# Fitting an antibody to the polar face of a pentapeptide repeat protein

Charged and polar side chains on exposed strands are already well served by water. An antibody that covers them has to replace the hydrogen bonds it displaces while finding nonpolar surface to bury. That was the problem posed by this target, a pentapeptide repeat-containing protein from Alphaproteobacteria.

Target sequence: MGRSEIHLPADWSKSAAGPSNRYEGKTFTGRVLLDGASFERCEFKGAVLIYAGGVPPRIANCSFVQTSFEFQDAAGRTLAFLQAMAAPSSGLSAVFKASFARLFGH

Starting antibody Fv: VH: EVKLDETGGGLVQPGRPMKLSCVASGFEDLPNNLNWVRQSPEKGLEWVAQILGSTSNPETYYSDSVKGRFTISRDDSKSSVYLQMNNLRVEDMGIYYCTGEEDDTLYWGQGTSVTVSS VL: DVVMTQTPLSLPVSLGDQASISCRSSQSVQSKFGNTYLRWYLQKPGQSPKVLIYKASNRDSGVPDRFSGSGSGTDFTLKISRVEAEDLGVYFCSQDMRSPNTFGGGTKLEIK

Predicted complex (target, then binder):
């Protein structure tokens, strides 16, 4: 995969109180817990970014190279539930599409 | 001691399938970025496939020469990565390596040989 | 895909010589923040490739200091200050900035 850019919503990190895990100008290559952390001008190379459903991270002006997301705990369970709703066989896909249309472009 | 160990190679006729396995040991967690790379005298080192992520829906990528015929997969509970190769061709012949990246370190297995001959 | 071009294809040397191998990429392999995702490898006969240099200029663990890498952007050089018998083999460069990861064609370092 080539270089990718991820845009987080403006309020994604709004609830991240001045966390003790503030990173600036650092390169990450491993598994990185996002919950409660702040990242400014960081680069992620071959990393796994983990969100577990806690305090949302603040992520600003970062670079992502061959990097993926993993959702654990409450975030993982929420994602699995949304995926089940979105499946055509669920009978709920129309409700899902109407309720979450903004996830995919507006 | 970190180690990647490829198995499953051998002789196969064109058009037939073969599955390669790579067992990782010495890692706390199987790396996020895992690849298969092959080597032949004609083409040298050639990237074949990549799997990125460890969720139920990881990202997978394939070189154009194998797309639609090869499938990369992983099983983190067995510390393993796989390459299912269908409809093998003579040009797929070579030594297949798995690679794993952890931090700035790239690990290579010792390779498994695939011979495609009628 | 990023094309990696190595020169020369074959480099005959005498032991004790300095050797220099070039690798050029068709696109920049340098990130927004200046990290250059280029590796150099040595492959000895019957063995898998072994990493010598990562991020263009950093020696991998256990690699002798007679190996050095330099360059940025698209042009890269591996130098061996004093070739020893154990250095003989085929040298490769690779990039992992842009998918798919791609490799140079190799440079064979061999005795004159």
């Amino acid at each position: 995969m080539g270089r990718s850019e991820i845009h987080l919503p403006a309020d994604w990190s709004k609830s991240a109180a001045g966390p003790s895990n503030r990173y600036e100008g650092k390169t990450f290559t491993g598994r990185v817990l996002l919950d409660g952390a702040s990242f400014e001008r960081c680069e992620f190379k071959g990393a796994v970014l983990i969100y577990a459903g806690g305090v949302p991270p603040r992520i600003a002006n970062c670079s992502f190279v061959q990097t993926s997301f993993e959702f654990q705990d409450a975030a993982g369970r929420t994602l699995a539930f949304l995926q089940a709703m979105a499946a055509p066989s669920s009978g709920l896909s129309a409700v899902f599409k109407a309720s979450f249309a903004r996830l995919f472009g507006h | 001691e970190v180690k990647l160990d490829e198995t499953g190679g051998g002789l196969v006729q064109p058009g037939r399938p073969m599955k390669l396995s790579c067992v990782a040991s010495g890692f706390e967690d199987l790396p996020n970025n895992l690849n298969w790379v092959r080597q032949s005298p004609e083409k040298g080192l050639e990237w074949v496939a990549q799997i990125l992520g460890s969720t139920s829906n990881p990202e997978t990528y394939y070189s154009d020469s194998v797309k639609g015929r090869f499938t990369i997969s992983r099983d983190d509970s067995k510390s393993s990565v796989y390459l299912q190769m269908n409809n093998l061709r003579v040009e797929d012949m070579g030594i297949y390596y798995c690679t794993g990246e952890e931090d700035d370190t790239l690990y290579w297995g010792q390779g498994t040989s695939v011979t495609v001959s009628s | 895909d990023v094309v990696m071009t190595q020169t020369p294809l074959s480099l005959p040397v005498s032991l004790g010589d300095q050797a220099s191998i070039s690798c050029r990429s068709s696109q920049s392999v340098q990130s927004k923040f200046g990290n250059t995702y280029l590796r150099w490898y040595l492959q000895k006969p019957g063995q898998s490739p072994k990493v010598l240099i990562y991020k263009a200029s950093n020696r991998d663990s256990g690699v002798p200091d007679r190996f050095s890498g330099s360059g940025s952007g698209t042009d890269f050089t591996l130098k061996i200050s004093r070739v020893e018998a154990e250095d003989l083999g085929v040298y490769f460069c690779s990039q992992d900035m842009r998918s798919p990861n791609t490799f140079g064609g190799g440079t064979k370092l061999e005795i004159k």

All structures and binding outcomes here were computed, and none was measured. Antibody residues carry VH or VL and are numbered sequentially along each chain; unprefixed residues belong to the target. Each variant was built on, and compared with, the best design so far, called the template.

## The light-chain loops

VL K32→S, F33→L, M97→A and S99→P together scored below the starting design. In CDR-L1, VL K32 had hydrogen-bonded to N61, and VL F33 had covered R41, C42, E43, C62 and S63. In CDR-L3, VL M97 had rested against V65, and VL S99 had bonded to Q66. The variant could not be placed reliably, so its new contacts were unknown.

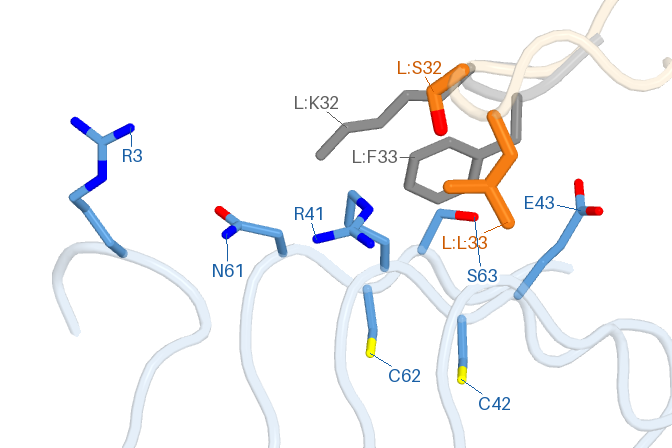
VL F33→L and K32→S near R41, E43, N61 and S63, with old side chains gray, new ones orange and target residues blue. In every panel, a dashed line is a polar contact in that particular model; the text counts only contacts that most of the models share.

VH N57→L with VL F33→L, R98→Y and S99→P was predicted to improve binding. VL L33 still covered R41, C42 and E43. VL P99 lay against Q66, which lost its serine partner but gained a hydrogen bond from VH Q50. VH L57 just reached Q83, and VL Y98 made no lasting contact. Two edits were shared with the previous variant, so their companions apparently made the difference. This became the template.

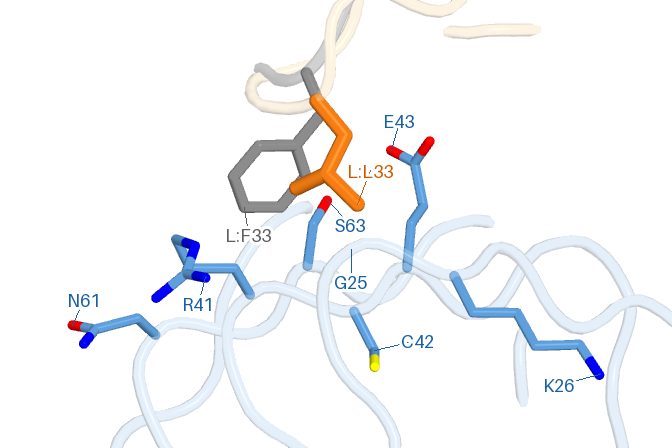
VL F33→L beside R41, C42 and E43.

## Around Q66 and K45

VH N33→F with VL M97→F was predicted to bind worse. VL F97 stayed against V65, while VH F33 replaced a hydrogen bond to Q66 with simple packing. VH N32 lost its bonds to S68 and the A47 backbone, and the VL D96 backbone lost its bond to Q66. The added bulk may have unsettled this polar cluster.

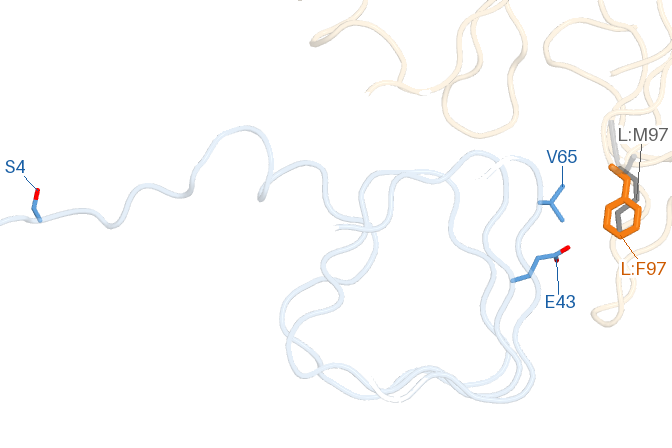
VL M97→F near V65 and E43.

VH N32→H, N33→F, G53→N and D103→G scored below the template. VH H32 kept the bond to S68 but not to the A47 backbone, VH N53 only grazed E70, and VH G103 gave up a bond to T29. With VH F33 against it, Q66 lost hydrogen bonds from both chains. Polar contacts seem to have been surrendered for little return.

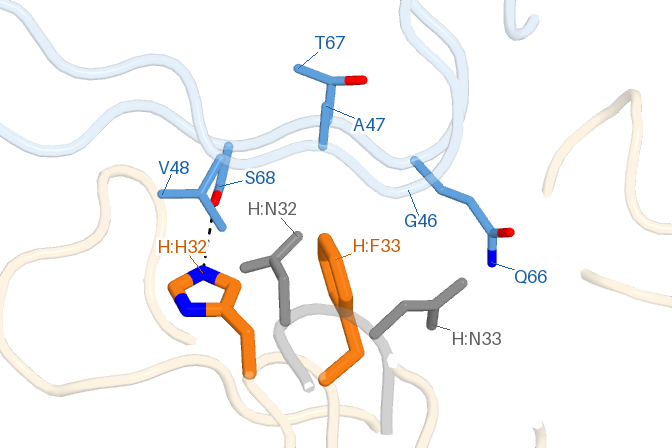
VH N32→H and N33→F near A47, V48, Q66 and S68.

VH N33→D with E101→K was predicted to impair binding severely. VH N33 had bonded to Q66, and VH E101, in CDR-H3, had formed a salt bridge with K45. No dependable complex emerged, but reversing a charge beside K45 plausibly turned attraction into repulsion.

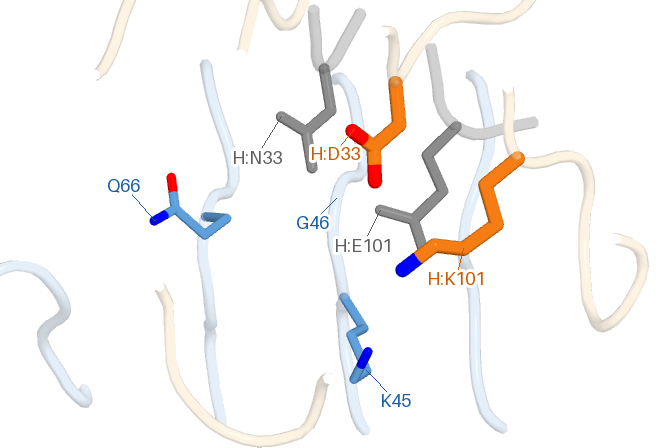
VH E101→K and N33→D near K45, G46 and Q66.

## E43 and the edges of the site

VH N32→R and L52→T with VL S31→A and Y37→M scored far below the template. The VL edits removed hydroxyls that had bonded to E43, along with a ring that lay across E43 and K45. The VH edits replaced partners of A47, V48, S68 and Q66. With the binding geometry unresolved, any of these could have been responsible.

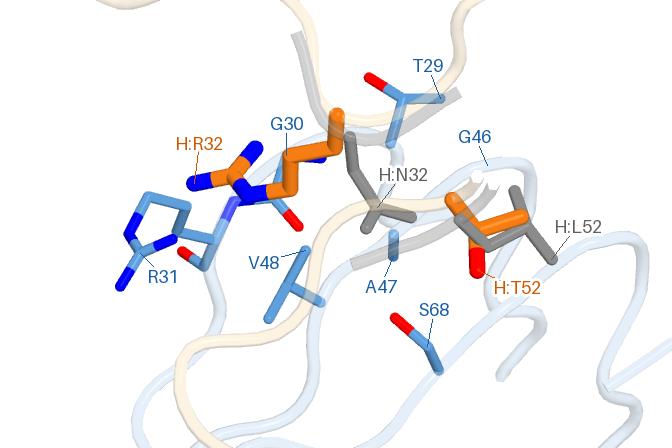
VH N32→R and L52→T near A47, V48 and S68, with the variant laid onto the template's pose.

VL L33→V with Y37→D was predicted to bind much worse. Valine shortened the side chain that had covered R41, C42 and E43, and aspartate put a negative charge where tyrosine had donated a hydrogen bond to E43. Repulsion is a reasonable explanation, although there was no reliable structure to confirm it.

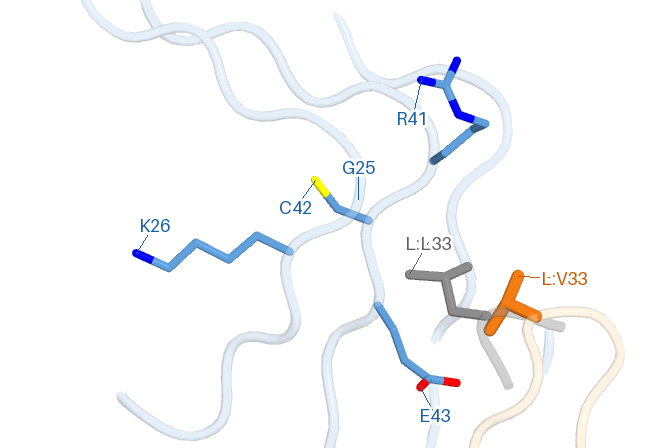
VL L33→V near R41, C42 and E43, with the variant laid onto the template's pose.

VH E59→L with VL K55→R scored about level with the template. Neither original residue had held steady contact. VH L59 now met S68, and VL R55 brushed T27 and T29, but these additions brought no evident benefit and were not kept.

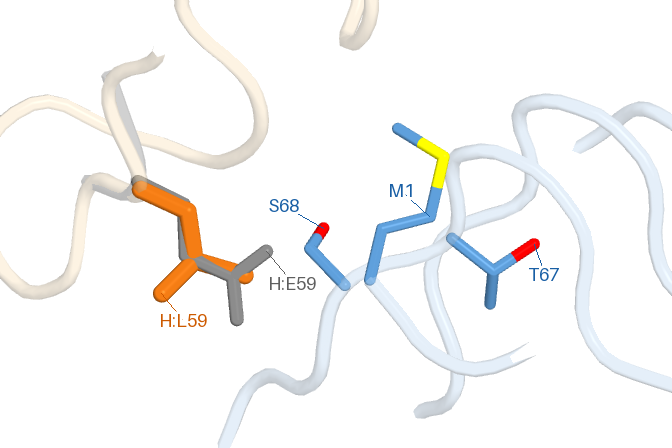
VH E59→L near T67 and S68.

## The heavy-chain loops, from G46 to E70

VH N33→V with VL Q30→V scored above the template. VH V33 gave up the bond to Q66 and settled against G46, where the lack of a side chain may suit a compact nonpolar neighbor. VH N32 and Q50 also lost hydrogen bonds, but CDR-H2 gained contacts: VH L52 met S68, and VH S54 bonded to S68 and the F69 backbone. That closer fit along the strand may have repaid the losses. VL V30 had no steady contact, though an indirect contribution remained possible. Both edits were carried forward.

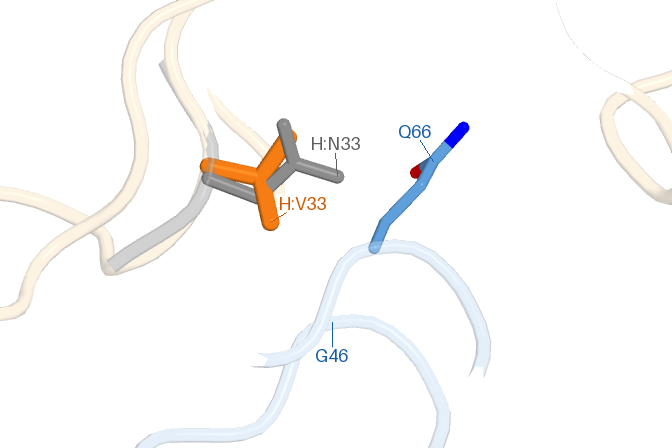
VH N33→V beside G46 and Q66.

VH Q50→R, L52→I and T55→A with VL K32→R was predicted to impair binding sharply. VH Q50 had lain against Q66, VH L52 had spanned Q66 to S68, the VH T55 backbone had bonded to E70, and VL K32 had paired with E5. The variant's placement was uncertain; a long cation and a differently branched side chain may have fitted poorly around Q66.

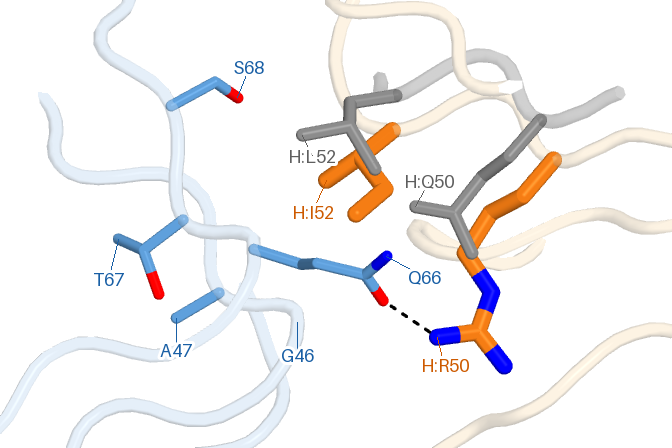
VH L52→I and Q50→R near Q66, T67 and S68.

VH T55→V with E101→P scored far below the template. VH V55 touched E70 without the former backbone bond, and VH P101 lost the salt bridge to K45. The bonds from VH D103 to T29 and VH S54 to S68 also disappeared. Proline may have distorted CDR-H3 as well as removing its useful charge at this position.

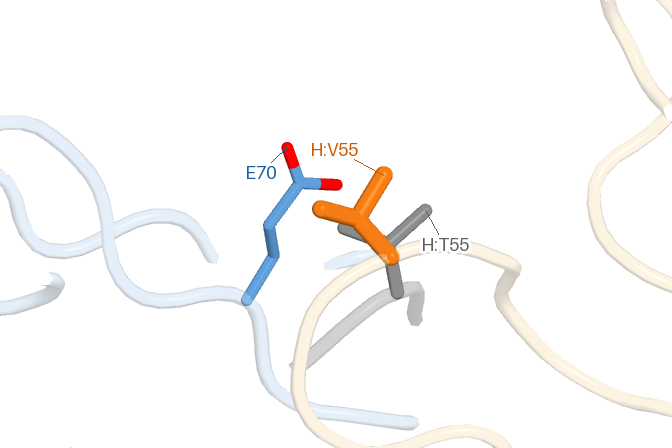
VH T55→V beside E70.

VH G53→Y and S54→I with VL Y37→F and Y98→V was predicted to bind much worse. VH G53 had sat close to R31, V48, S68 and E70, perhaps leaving no room for a ring. VH S54 and VL Y37 had supplied hydroxyls to the F69 backbone and E43, respectively. Crowding and lost hydrogen bonds were both plausible, but no trustworthy arrangement was found.

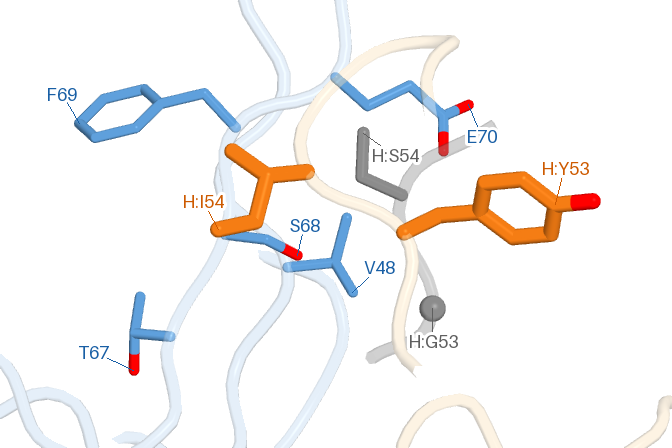
VH S54→I and G53→Y near V48, S68, F69 and E70, with the variant laid onto the template's pose.

## CDR-L1 and its partner loops

VH V33→N and L57→I with VL S31→T and L33→M scored far below the template. VH N33 regained its bond to Q66, but CDR-H2 lost contacts with S68 and F69. VH L57 had by now nestled against F71 and L79, which isoleucine failed to do. VL T31 and M33 both stayed in touch with E43, so the contacts pointed more toward the VH edits.

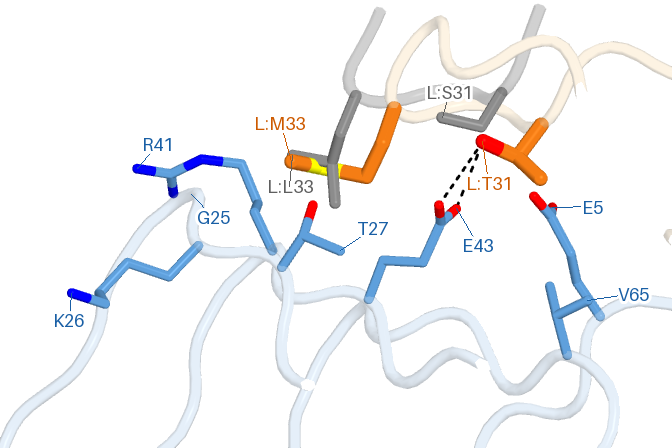
VL L33→M and S31→T near G25, R41 and E43.

VH N32→Y and T55→N with VL L33→Y and Y37→H was predicted to impair binding. The antibody sat differently, with VL Y33 against R41, N61 and C62 instead of G25 and E43. VL H37 kept a bond to E43 but lost the packing across E43 and K45. VH Y32 reached G30 and G46, while VH N55 lost E70. The larger rings may have encouraged the shift.

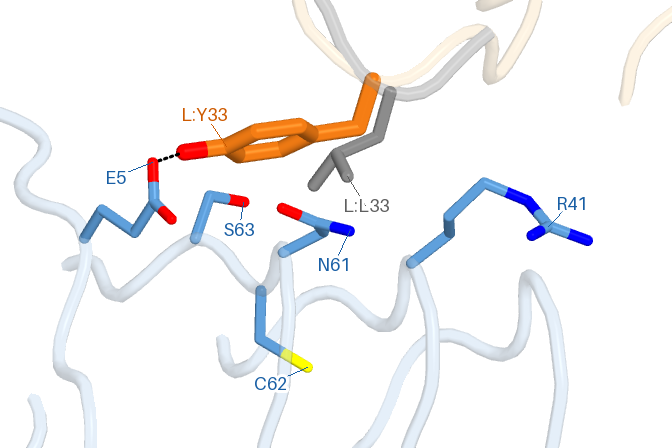
VL L33→Y near R41, N61 and C62, with the template laid onto the variant's pose.

VH V33→N with VL S31→T, L33→N and Y98→R was predicted to bind far worse. VH N33 exchanged packing against G46 for a bond to Q66, and VL N33 left G25 and bonded to the R41 backbone. VL T31 held E43, and VL R98 had no steady partner. The new hydrogen bonds apparently did not make up for the nonpolar side chains they replaced.

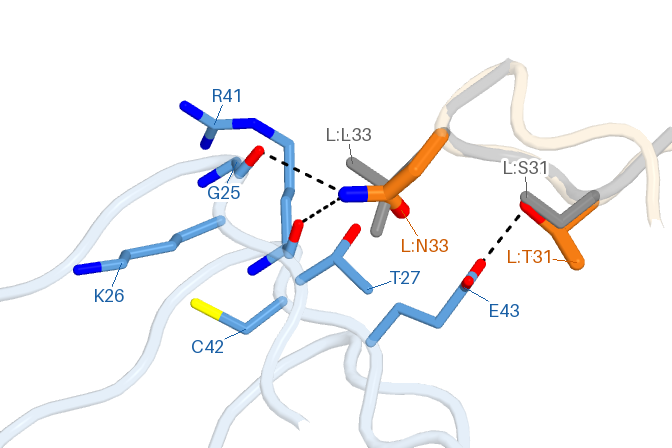
VL L33→N and S31→T near G25, R41 and E43.

VH T105→V with VL V29→L, S31→T and P100→L scored above the template and replaced it. VL T31 kept serine's hydrogen bond to E43 and, with its extra methyl group, also pressed against that residue. VH S54 gained packing against S68. The other edited residues made no steady target contact and may have shaped their loops. Since VL T31 had also appeared in much lower-scoring variants, it could not take the credit alone.

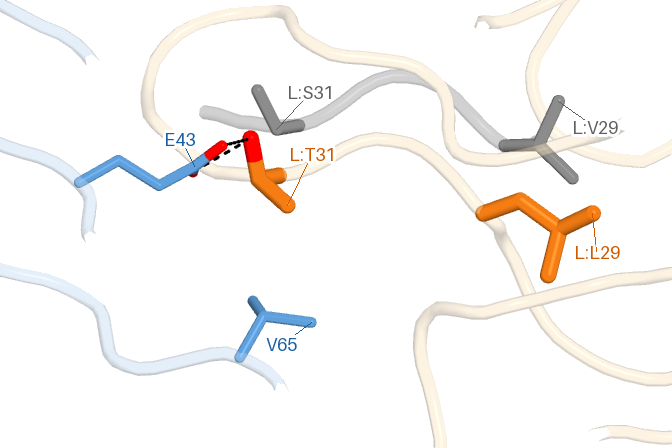
VL S31→T and V29→L, shown with E43 and V65.

## The interface as a whole

That variant was the best overall and scored far above the start, with moderate confidence in its predicted interface. It carried VH N33→V, N57→L and T105→V, plus VL V29→L, Q30→V, S31→T, F33→L, R98→Y, S99→P and P100→L.

Final sequences: VH: EVKLDETGGGLVQPGRPMKLSCVASGFEDLPNVLNWVRQSPEKGLEWVAQILGSTSLPETYYSDSVKGRFTISRDDSKSSVYLQMNNLRVEDMGIYYCTGEEDDVLYWGQGTSVTVSS VL: DVVMTQTPLSLPVSLGDQASISCRSSQSLVTKLGNTYLRWYLQKPGQSPKVLIYKASNRDSGVPDRFSGSGSGTDFTLKISRVEAEDLGVYFCSQDMYPLNTFGGGTKLEIK

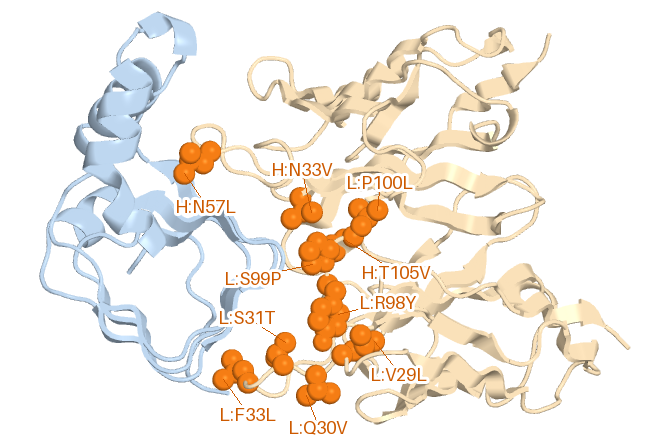
The final complex, with the target pale blue, the antibody pale orange and side chains that differ from the start as orange spheres.

Edits always came in groups, so preferences at single positions are inferences. The predictions favored a polar core: acids at VH 101 and VL 96 for K45, and a small hydroxyl side chain at VL 31, asparagine at VL 35 and tyrosine at VL 37 for E43. VH N32, VH D103 and VL N101 added hydrogen bonds to the G46 backbone, T29 and Q66, respectively.

Around that core, they favored aliphatic side chains: valine at VH 33 against G46, and leucines at VL 33 beside E43, VH 52 over Q66 and S68, and VH 57 against F71 and L79. Glycine and serine at VH 53 and 54 suited the close approach to the strand from S68 to E70. The predictions disfavored removing the VH 101 acid, replacing VL Y37, adding bulk at VH 32, 33 or 53, and trading the nonpolar side chain at either chain's position 33 for a hydrogen bond.